# Nanobody variants against an Ead/Ea22-like family protein

Target, an Ead/Ea22-like family protein from Emdodecavirus: MYSVDERTELLEIIVNQHKDAYGFKPRGEAYVRLTKLSLIELRKEAEYLQAAVERAISDDEEREARAVAKFEQLVAETIELGAGNRETAIRWIIQGEGEDDLEFLEYKFGIPYGYLKKAA

Starting nanobody, numbered sequentially along the chain: QVQLQESGGGLVQAGGSLRLSCAGSGRTLSDALVAWFRQAPGKEREFVSSILVSDGSTVYRDSVKGRFTIARDNAANAVYLQMNSLKPEDTAVYYCAAAKFSSFQVYWGQGTQVTVSS

Predicted structure:
Amino acid sequence: MYSVDERTELLEIIVNQHKDAYGFKPRGEAYVRLTKLSLIELRKEAEYLQAAVERAISDDEEREARAVAKFEQLVAETIELGAGNRETAIRWIIQGEGEDDLEFLEYKFGIPYGYLKKAA
Amino acid sequence: QVQLQESGGGLVQAGGSLRLSCAGSGRTLSDALVAWFRQAPGKEREFVSSILVSDGSTVYRDSVKGRFTIARDNAANAVYLQMNSLKPEDTAVYYCAAAKFSSFQVYWGQGTQVTVSS
């Protein structure tokens, strides 16, 4: 339980939480303010930032779900335009993009890693 | 955006031929999936044929296989449907559609009437 480095550990946690929640680490005056907080204040800051991190995760999950839904709509439309089934439709979408790096395509479409490999 | 214009429809006697054209303007069709559909009065729109313009791969509805041929002309930015041995049941408004996968967009033309008399 006891640690002479708890302040240092909390500061490292808070810096990482800030990046996870907001996309950047605290800089300049914002960082200096954190170094001047009491241990109690640092614990409260970490609790507040943990809620922000969880919100950011939830927002990313919602964004990814919307991207998957949009991709699945494109698949359904491609089936109707003659592909006839999901596996063929996805192959035609990949061919139409002219890109053979499936991981890059997943990134470009905003869909989960490995999603295109699990086609059909 | 691409705009699609169908042409080549008309009245023809059974056994005759027509060639439909789907011309794209504004953007190239070279990266598109282009498909023909048809809709007869009182019926649902049905798939006829498609071509993946990038590699020339084609698909046909069974009832038109051997009678209809879909082909691309990249220089004209167009896709054609050659319709041979036409039957009265081929009578419909024919629509072309193009899917542009890079933009997640599907475009439709206005349609062209094909009437096959007995």
């Amino acid at each position: 339980m006891y640690s002479v480095d708890e302040r240092t550990e909390l500061l490292e946690i808070i810096v990482n939480q800030h990046k996870d929640a907001y996309g950047f680490k605290p800089r300049g005056e914002a960082y200096v303010r954190l170094t001047k907080l009491s241990l109690i204040e640092l614990r409260k800051e970490a609790e507040y930032l943990q809620a922000a991190v969880e919100r950011a995760i939830s927002d990313d999950e919602e964004r990814e779900a919307r991207a998957v839904a949009k991709f699945e709509q494109l698949v359904a439309e491609t089936i109707e335009l003659g592909a006839g089934n999901r596996e063929t439709a996805i192959r035609w979408i990949i061919q139409g993009e002219g890109e053979d790096d499936l991981e890059f395509l997943e990134y470009k479409f905003g869909i989960p890693y490995g999603y295109l490999k699990k086609a059909a | 955006q691409v705009q699609l214009q169908e042409s080549g429809g008309g009245l023809v006697q059974a056994g005759g031929s027509l060639r439909l054209s789907c011309a794209g303007s504004g953007r190239t069709l070279s990266d598109a999936l282009v498909a023909w559909f048809r809709q007869a009065p009182g019926k649902e729109r049905e798939f006829v044929s498609s071509i993946l313009v990038s590699d020339g791969s084609t698909v046909y509805r069974d009832s038109v296989k051997g009678r209809f041929t879909i082909a691309r002309d990249n220089a004209a930015n167009a896709v054609y449907l050659q319709m041979n041995s036409l039957k009265p049941e081929d009578t419909a408004v024919y629509y072309c559609a193009a899917a542009k996968f890079s933009s997640f967009q599907v475009y439709w033309g206005q349609g062209t009437q094909v009437t096959v008399s007995s």

All structures and binding changes here are computed predictions, not measurements.

## 1. Variant A99F

The starting design is the first template, the running best against which a variant is compared. Its Ala99, in CDR3, grazes target Leu81. What happens to predicted binding with A99F?

Result: It gets weaker, and the template stays. The variant has no reliable pose on the target. A rigid phenyl ring may be too bulky for this space.

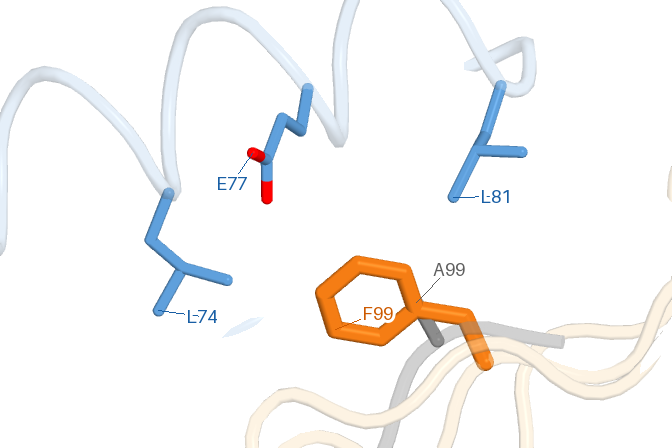
A99F near target Leu74, Glu77 and Leu81, with the old side chain gray, the new one orange and target residues blue. Here and below, any dashes link polar atoms that lie close in one sampled model; some don't hold up in repeat predictions, and the text doesn't count them.

## 2. Variant L33N, A35K, S50T, S102Y

In the binder's CDR1, Leu33 and Ala35 rest on target Leu81, and Leu33 also on Trp92. Binder Ser50 hydrogen-bonds to the target's Leu81 backbone, and the backbone of binder Ser102 to target Glu97. Is this set an upgrade?

Result: No, a predicted downgrade, with no dependable pose. An amide and a charge beside the target's hydrophobic Leu81 are plausible causes, though the four effects cannot be separated.

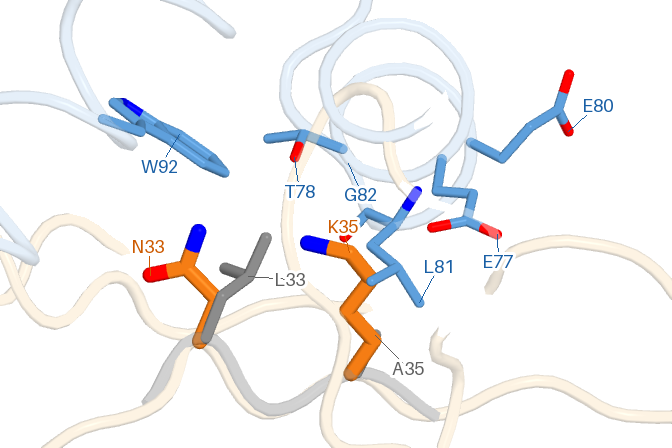
L33N and A35K, overlaid on the template's pose, near target Thr78, Leu81 and Trp92.

## 3. Variant A99L

Binder Ala99 offers only a methyl group, at the edge of target Leu81. Would A99L hurt the binder's grip?

Result: No, it is predicted to improve it, and this variant becomes the template. Leu99 packs against target Leu74 and Thr78, and binder Leu33 now reaches Thr78 too. The binder gives up the Ser102 hydrogen bond to target Glu97 and the Val106 contact with target Leu81. Leucine probably fills a hydrophobic gap against the helix that alanine leaves open and phenylalanine fits poorly.

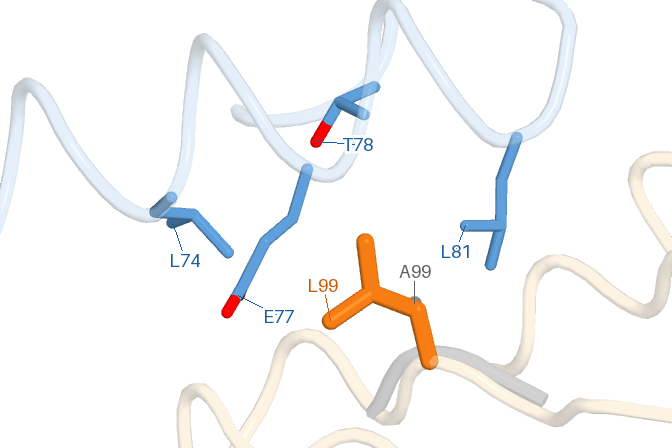
A99L beside target Leu74, Glu77, Thr78 and Leu81.

## 4. Variant L52Y, F104I

Binder Leu52, in CDR2, lies against target Trp92, while Phe104, in CDR3, covers target Lys70, Leu74 and Phe109. What happens to modelled binding with L52Y and F104I?

Result: It gets much weaker, and the binder cannot be placed with confidence. Tyrosine adds bulk and isoleucine has less reach than phenylalanine, so either could disturb the fit.

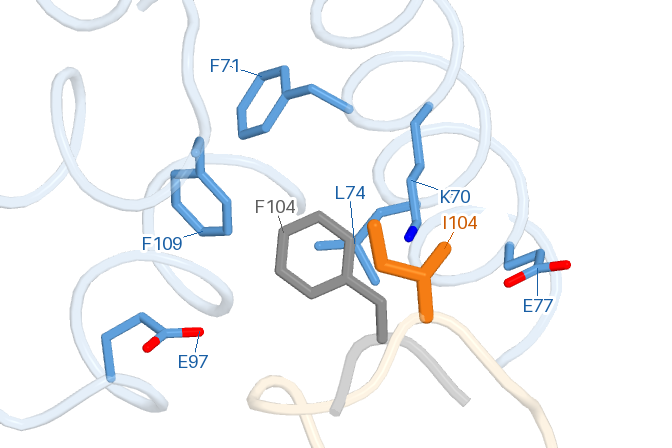
F104I near target Lys70, Phe71, Leu74 and Phe109.

## 5. Variant L33I, S50D, L52M, D55L

Binder Leu33 touches target Thr78, Leu81 and Trp92, and binder Leu52 shares that tryptophan. The binder's Ser50 and Asp55 hydrogen-bond to the target's Leu81 backbone and Gln95, respectively. Are these mutations an upgrade?

Result: No, a large predicted downgrade, without a convincing pose. Leucine's side chain cannot replace the hydrogen bond at 55, and aspartate puts a charge near hydrophobic surface at 50. Either may contribute.

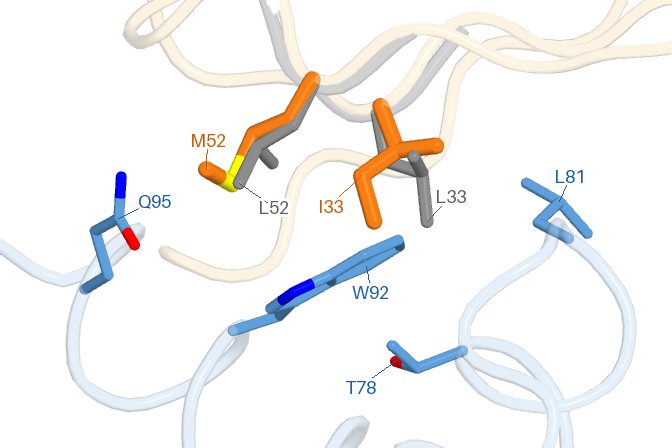
L33I and L52M, overlaid on the template's pose, near target Thr78, Leu81, Trp92 and Gln95.

## 6. Variant L52P, L99I, F104I, V106D

Binder Leu52 meets target Trp92. In CDR3, Leu99 meets target Leu74 and Thr78, Phe104 meets target Lys70, Leu74 and Phe109, and Val106 meets target Glu77. Would this variant hurt the grip?

Result: Yes, it is expected to weaken binding greatly, and its pose is uncertain. Proline may distort CDR2, and the binder's Asp106 may repel target Glu77, but neither effect is isolated.

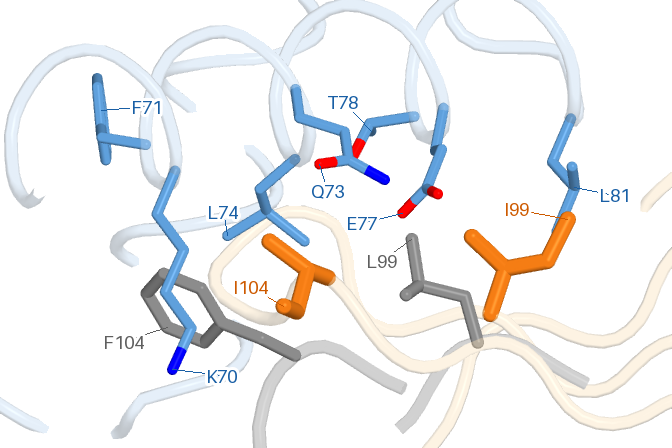
F104I and L99I, overlaid on the template's pose, near target Lys70, Leu74, Glu77 and Thr78.

## 7. Variant S50K, L99E

Binder Ser50 bonds to the backbone of target Leu81, and binder Leu99 sits against target Leu74 and Thr78. What happens to predicted binding with S50K and L99E?

Result: It drops sharply, and no trustworthy pose emerges. Both mutations bring charge to largely nonpolar surface, where shedding water is probably costly. The new glutamate would also lie near target Glu77.

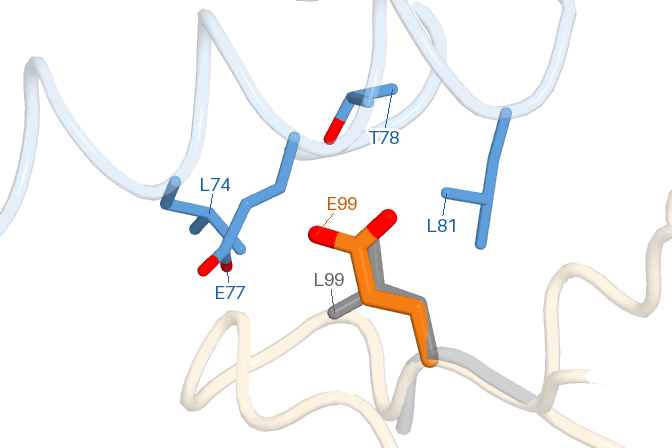
L99E, overlaid on the template's pose, near target Leu74, Glu77, Thr78 and Leu81.

## 8. Variant D31E, A35K

In CDR1, binder Asp31 brushes target Gly96, and binder Ala35 rests on target Leu81. Is the pair D31E and A35K an upgrade?

Result: No, a major downgrade in modelled binding, with no settled pose. D31E keeps its charge at a marginal contact, so the likelier cause is a long, charged lysine where alanine meets the target's leucine.

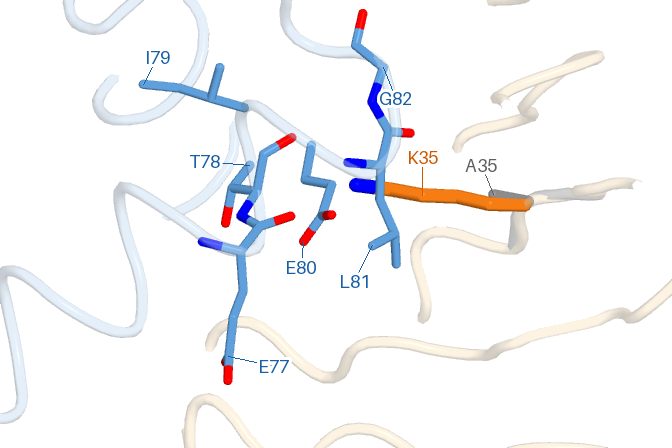
A35K, overlaid on the template's pose, near target Glu77, Glu80, Leu81 and Gly82.

## 9. Variant S54T, L99F

Binder Ser54, in CDR2, hydrogen-bonds to target Gln95, and binder Leu99 contacts target Leu74 and Thr78. Would S54T with L99F hurt the grip?

Result: Yes, predicted binding is far weaker, and the pose is unreliable. Threonine keeps a hydroxyl, whereas phenylalanine at 99 has already fared poorly alone, making the ring the stronger suspect.

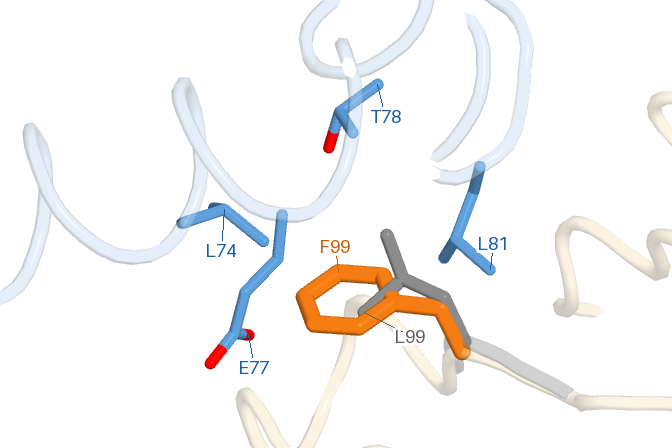
L99F near target Leu74, Glu77, Thr78 and Leu81.

## 10. Variant A35V

Binder Ala35 sets its methyl group against target Leu81. What happens to computed binding with A35V?

Result: It gets much weaker, leaving no credible pose. Valine is also hydrophobic, so size and shape are the likely problem. There seems to be little spare room here, which fits both lysine variants as well.

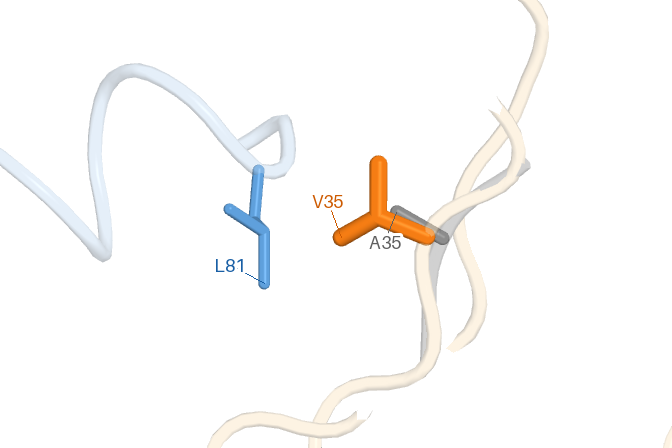
A35V, overlaid on the template's pose, beside target Leu81.

## 11. Variant L33I, F101L

Binder Leu33 spans target Thr78, Leu81 and Trp92. Binder Phe101, in CDR3, nestles among target Thr78, Trp92, Ile93 and Gly96. Is L33I with F101L an upgrade?

Result: No, a steep predicted downgrade, with the binder's placement unresolved. Both positions stay hydrophobic, which suggests that shape matters. Isoleucine branches closer to the backbone, and leucine lacks the ring's broad face.

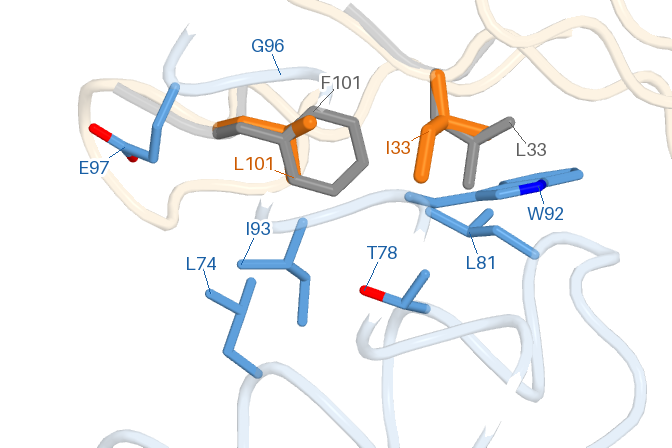
F101L and L33I near target Thr78, Leu81, Trp92, Ile93 and Gly96.

## 12. Variant L52R, L99K, F104Y, Q105R

Binder Leu52 contacts target Trp92, and binder Leu99 contacts target Leu74 and Thr78. The binder's Phe104 lies on target Lys70, Leu74 and Phe109, while its Gln105 has no consistent partner. Would these mutations hurt the grip?

Result: Yes, they are predicted to weaken it severely, and no firm pose is found. The target is acidic overall, but the charges at 52 and 99 replace hydrophobic contacts, which probably outweighs any attraction.

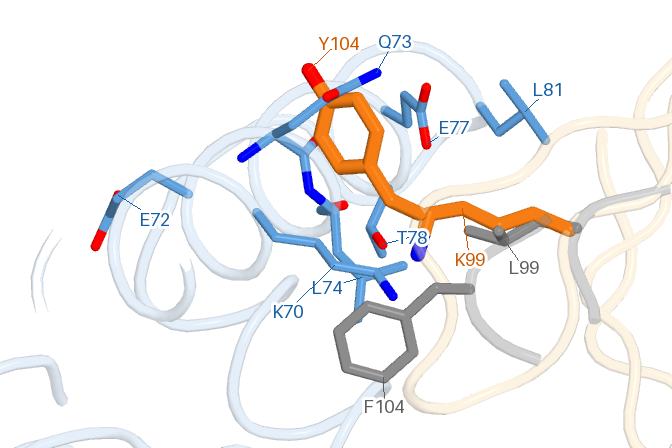
F104Y and L99K, overlaid on the template's pose, near target Lys70, Leu74, Glu77 and Thr78.

## 13. Variant S50W, F104K

Binder Ser50 hydrogen-bonds to the target's Leu81 backbone, and binder Phe104 leans on target Lys70, Leu74 and Phe109. What happens to expected binding with S50W and F104K?

Result: It falls a long way, with no dependable pose. Tryptophan may overfill the serine's space, and the new lysine may repel target Lys70. Their shares are unknown.

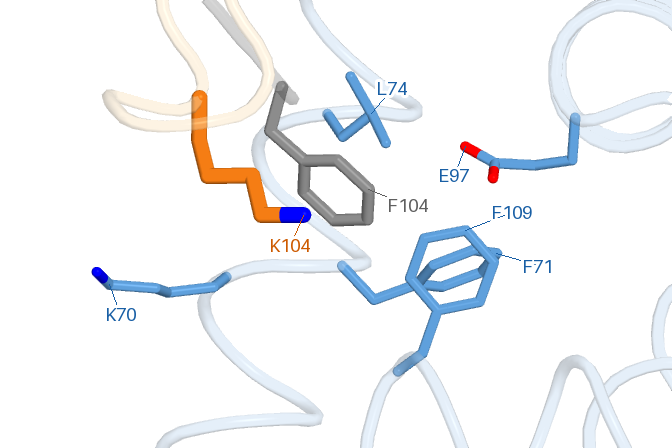
F104K near target Lys70, Phe71, Leu74 and Phe109.

## 14. Variant S57T, S103L

Neither binder Ser57, in CDR2, nor Ser103, in CDR3, keeps a regular contact with the target. Is S57T with S103L an upgrade?

Result: Yes, a predicted upgrade, and the new template. Binder Thr57 just reaches target Trp92, while Leu103 still has no consistent partner. The added methyl at 57 may help, but so light a touch does not explain the gain, and neither mutation is tested alone.

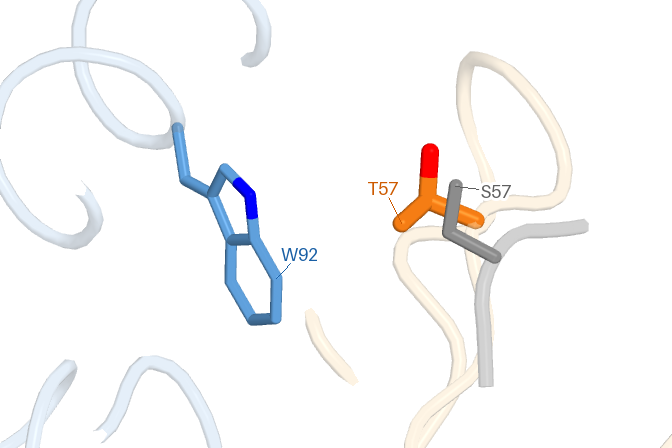
S57T beside target Trp92.

## 15. Variant L52Y, F104I

In this template, binder Leu52 rests on target Trp92, and binder Phe104 touches target Lys70, Phe71, Leu74 and Phe109. Would L52Y with F104I hurt the grip here?

Result: Yes, predicted binding weakens, and the template stays. Binder Tyr52 packs against target Trp92 and Gln95 and hydrogen-bonds to the backbones of target Trp92 and Gly96. Binder Ile104 keeps only target Leu74 and Phe109. Elsewhere, binder Phe101 gains target Leu74, and binder Val59 loses target Trp92. The new hydrogen bonds apparently do not make up for the altered packing.

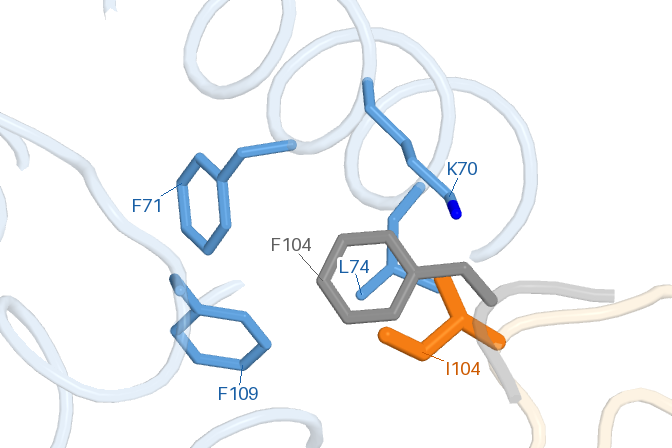
F104I beside target Lys70, Phe71, Leu74 and Phe109.

## 16. Variant S54V, D55N, S102G, F104Q

Binder Ser54 grazes target Gln95, to which binder Asp55 hydrogen-bonds. The binder's Ser102 skims target Glu97, and its Phe104 covers target Lys70, Phe71, Leu74 and Phe109. What happens to predicted binding with these four mutations?

Result: It improves, and this variant becomes the template. Binder Val54 lightly touches target Gln95 and Gly96, and Asn55 keeps the hydrogen bond. The binder's Gly102 backbone bonds to target Glu97, which binder Phe101 now also contacts. Binder Gln104 retains only target Lys70 and Phe109.

Glycine may let CDR3 settle closer to the target, and asparagine removes a negative charge facing an acidic protein. No single mutation can be credited, but a ring at 104 appears dispensable in this combination.

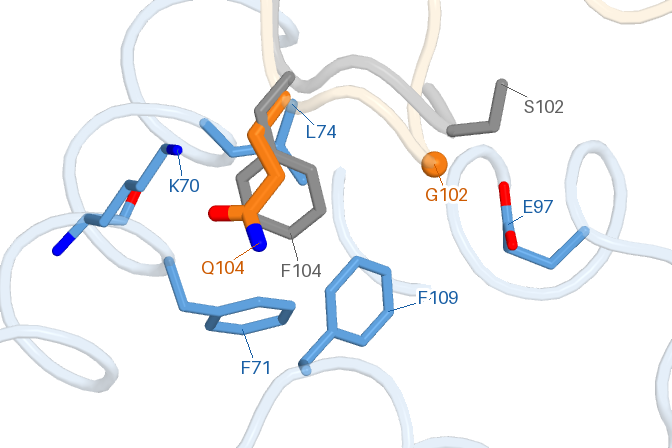
F104Q and S102G near target Lys70, Leu74, Glu97 and Phe109.

## 17. Variant D31G, L52V, V54Y, F101L

Binder Asp31 and Val54 both brush target Gly96, with Val54 also near target Gln95. Binder Leu52 meets target Trp92, and binder Phe101 contacts target Thr78, Trp92, Ile93, Gly96 and Glu97. Is this set an upgrade?

Result: No, a large computed downgrade, lacking a reliable pose. Shrinking both 52 and 101 plausibly leaves gaps around the target's tryptophan, though the other two mutations may contribute.

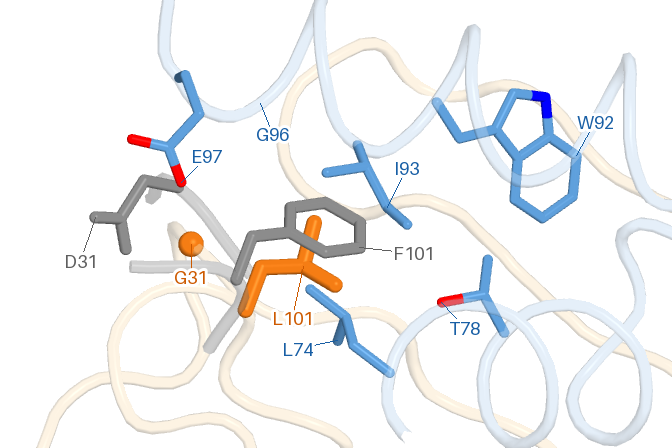
F101L and D31G near target Thr78, Trp92, Ile93, Gly96 and Glu97.

## 18. Variant L33I, T57S, F101W, V106G

Binder Leu33, Thr57 and Phe101 all press on target Trp92. Leu33 also reaches target Thr78 and Leu81, and Phe101 reaches target Thr78, Ile93, Gly96 and Glu97. Binder Val106 lies against target Glu77. Would this variant hurt the grip?

Result: Yes, it is predicted to weaken binding greatly, and the pose is in doubt. Tryptophan may crowd the site at 101, while serine and glycine remove packing surface. L33I also appears in two earlier weaker variants, though never alone.

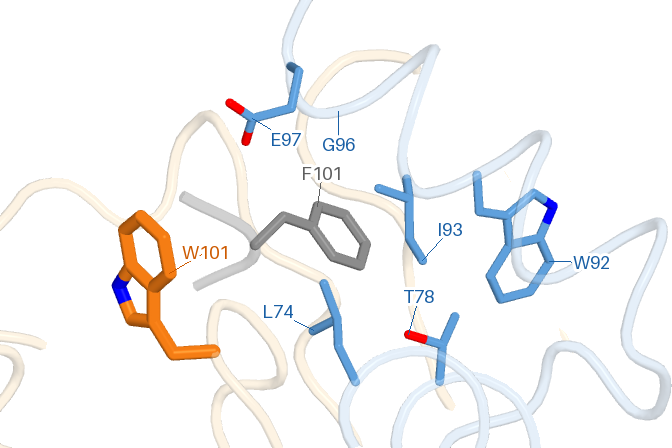
F101W, overlaid on the template's pose, near target Thr78, Trp92, Ile93, Gly96 and Glu97.

## 19. Variant L33W

Binder Leu33 sits among target Thr78, Leu81 and Trp92. What happens to modelled binding with L33W?

Result: It gets far weaker, with no convincing pose. The indole is probably too large for a space that seems closely matched to leucine, since variants with asparagine or isoleucine here also do poorly.

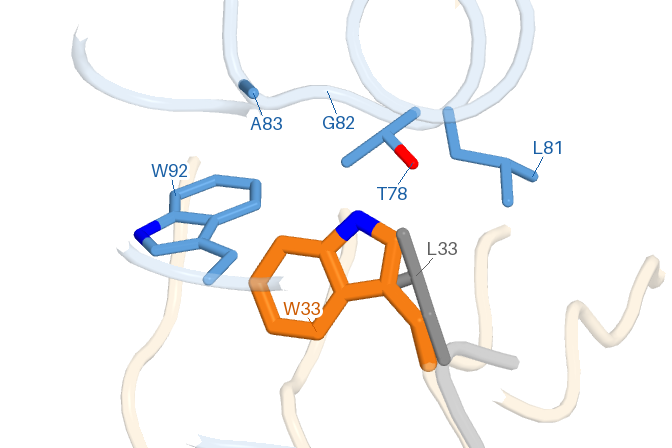
L33W near target Thr78, Leu81, Gly82 and Trp92.

## The best design and what the target wants

The best design is variant 16, which carries S54V, D55N, S57T, A99L, S102G, S103L and F104Q. It is predicted to bind far better than the starting nanobody, with moderate confidence in the modelled interface.

Final sequence: QVQLQESGGGLVQAGGSLRLSCAGSGRTLSDALVAWFRQAPGKEREFVSSILVVNGTTVYRDSVKGRFTIARDNAANAVYLQMNSLKPEDTAVYYCAALKFGLQQVYWGQGTQVTVSS

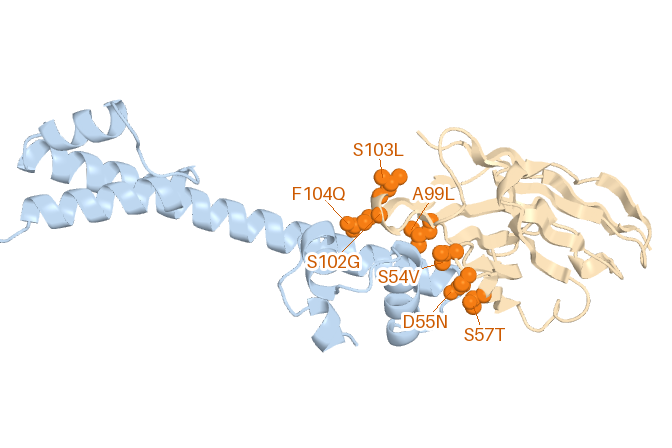
The whole final complex, with the target pale blue, the binder pale orange and side chains that differ from the start shown as orange spheres.

The predictions favor closely fitted hydrophobic side chains on a mostly helical patch centered on target Leu81 and Trp92. Binder Leu33 bridges those two residues, and the binder's Ala35 and framework Phe37 and Phe47 surround target Leu81. Binder Leu52, Thr57, Val59 and Phe101 gather on target Trp92. In CDR3, leucine at 99, against target Leu74, Glu77 and Thr78, is the only mutation predicted to help by itself. Phenylalanine is favored at 101, although its replacements are only tested in combinations.

The favored hydrogen bonds come from small, neutral binder residues: Ser50 to the target's Leu81 backbone, Asn55 to target Gln95, and the Gly102 backbone to target Glu97. Binder position 104 can carry glutamine against target Lys70 and Phe109, at least alongside the mutations that accompany it, and binder Val106 packs on target Glu77.

The predictions most clearly disfavor oversized side chains in the binder: tryptophan at 33, phenylalanine at 99 and even valine at 35. With less certainty, because the evidence comes from combined mutations, they also disfavor charges at 35, 50, 52 and 99 and smaller side chains at 52 and 101.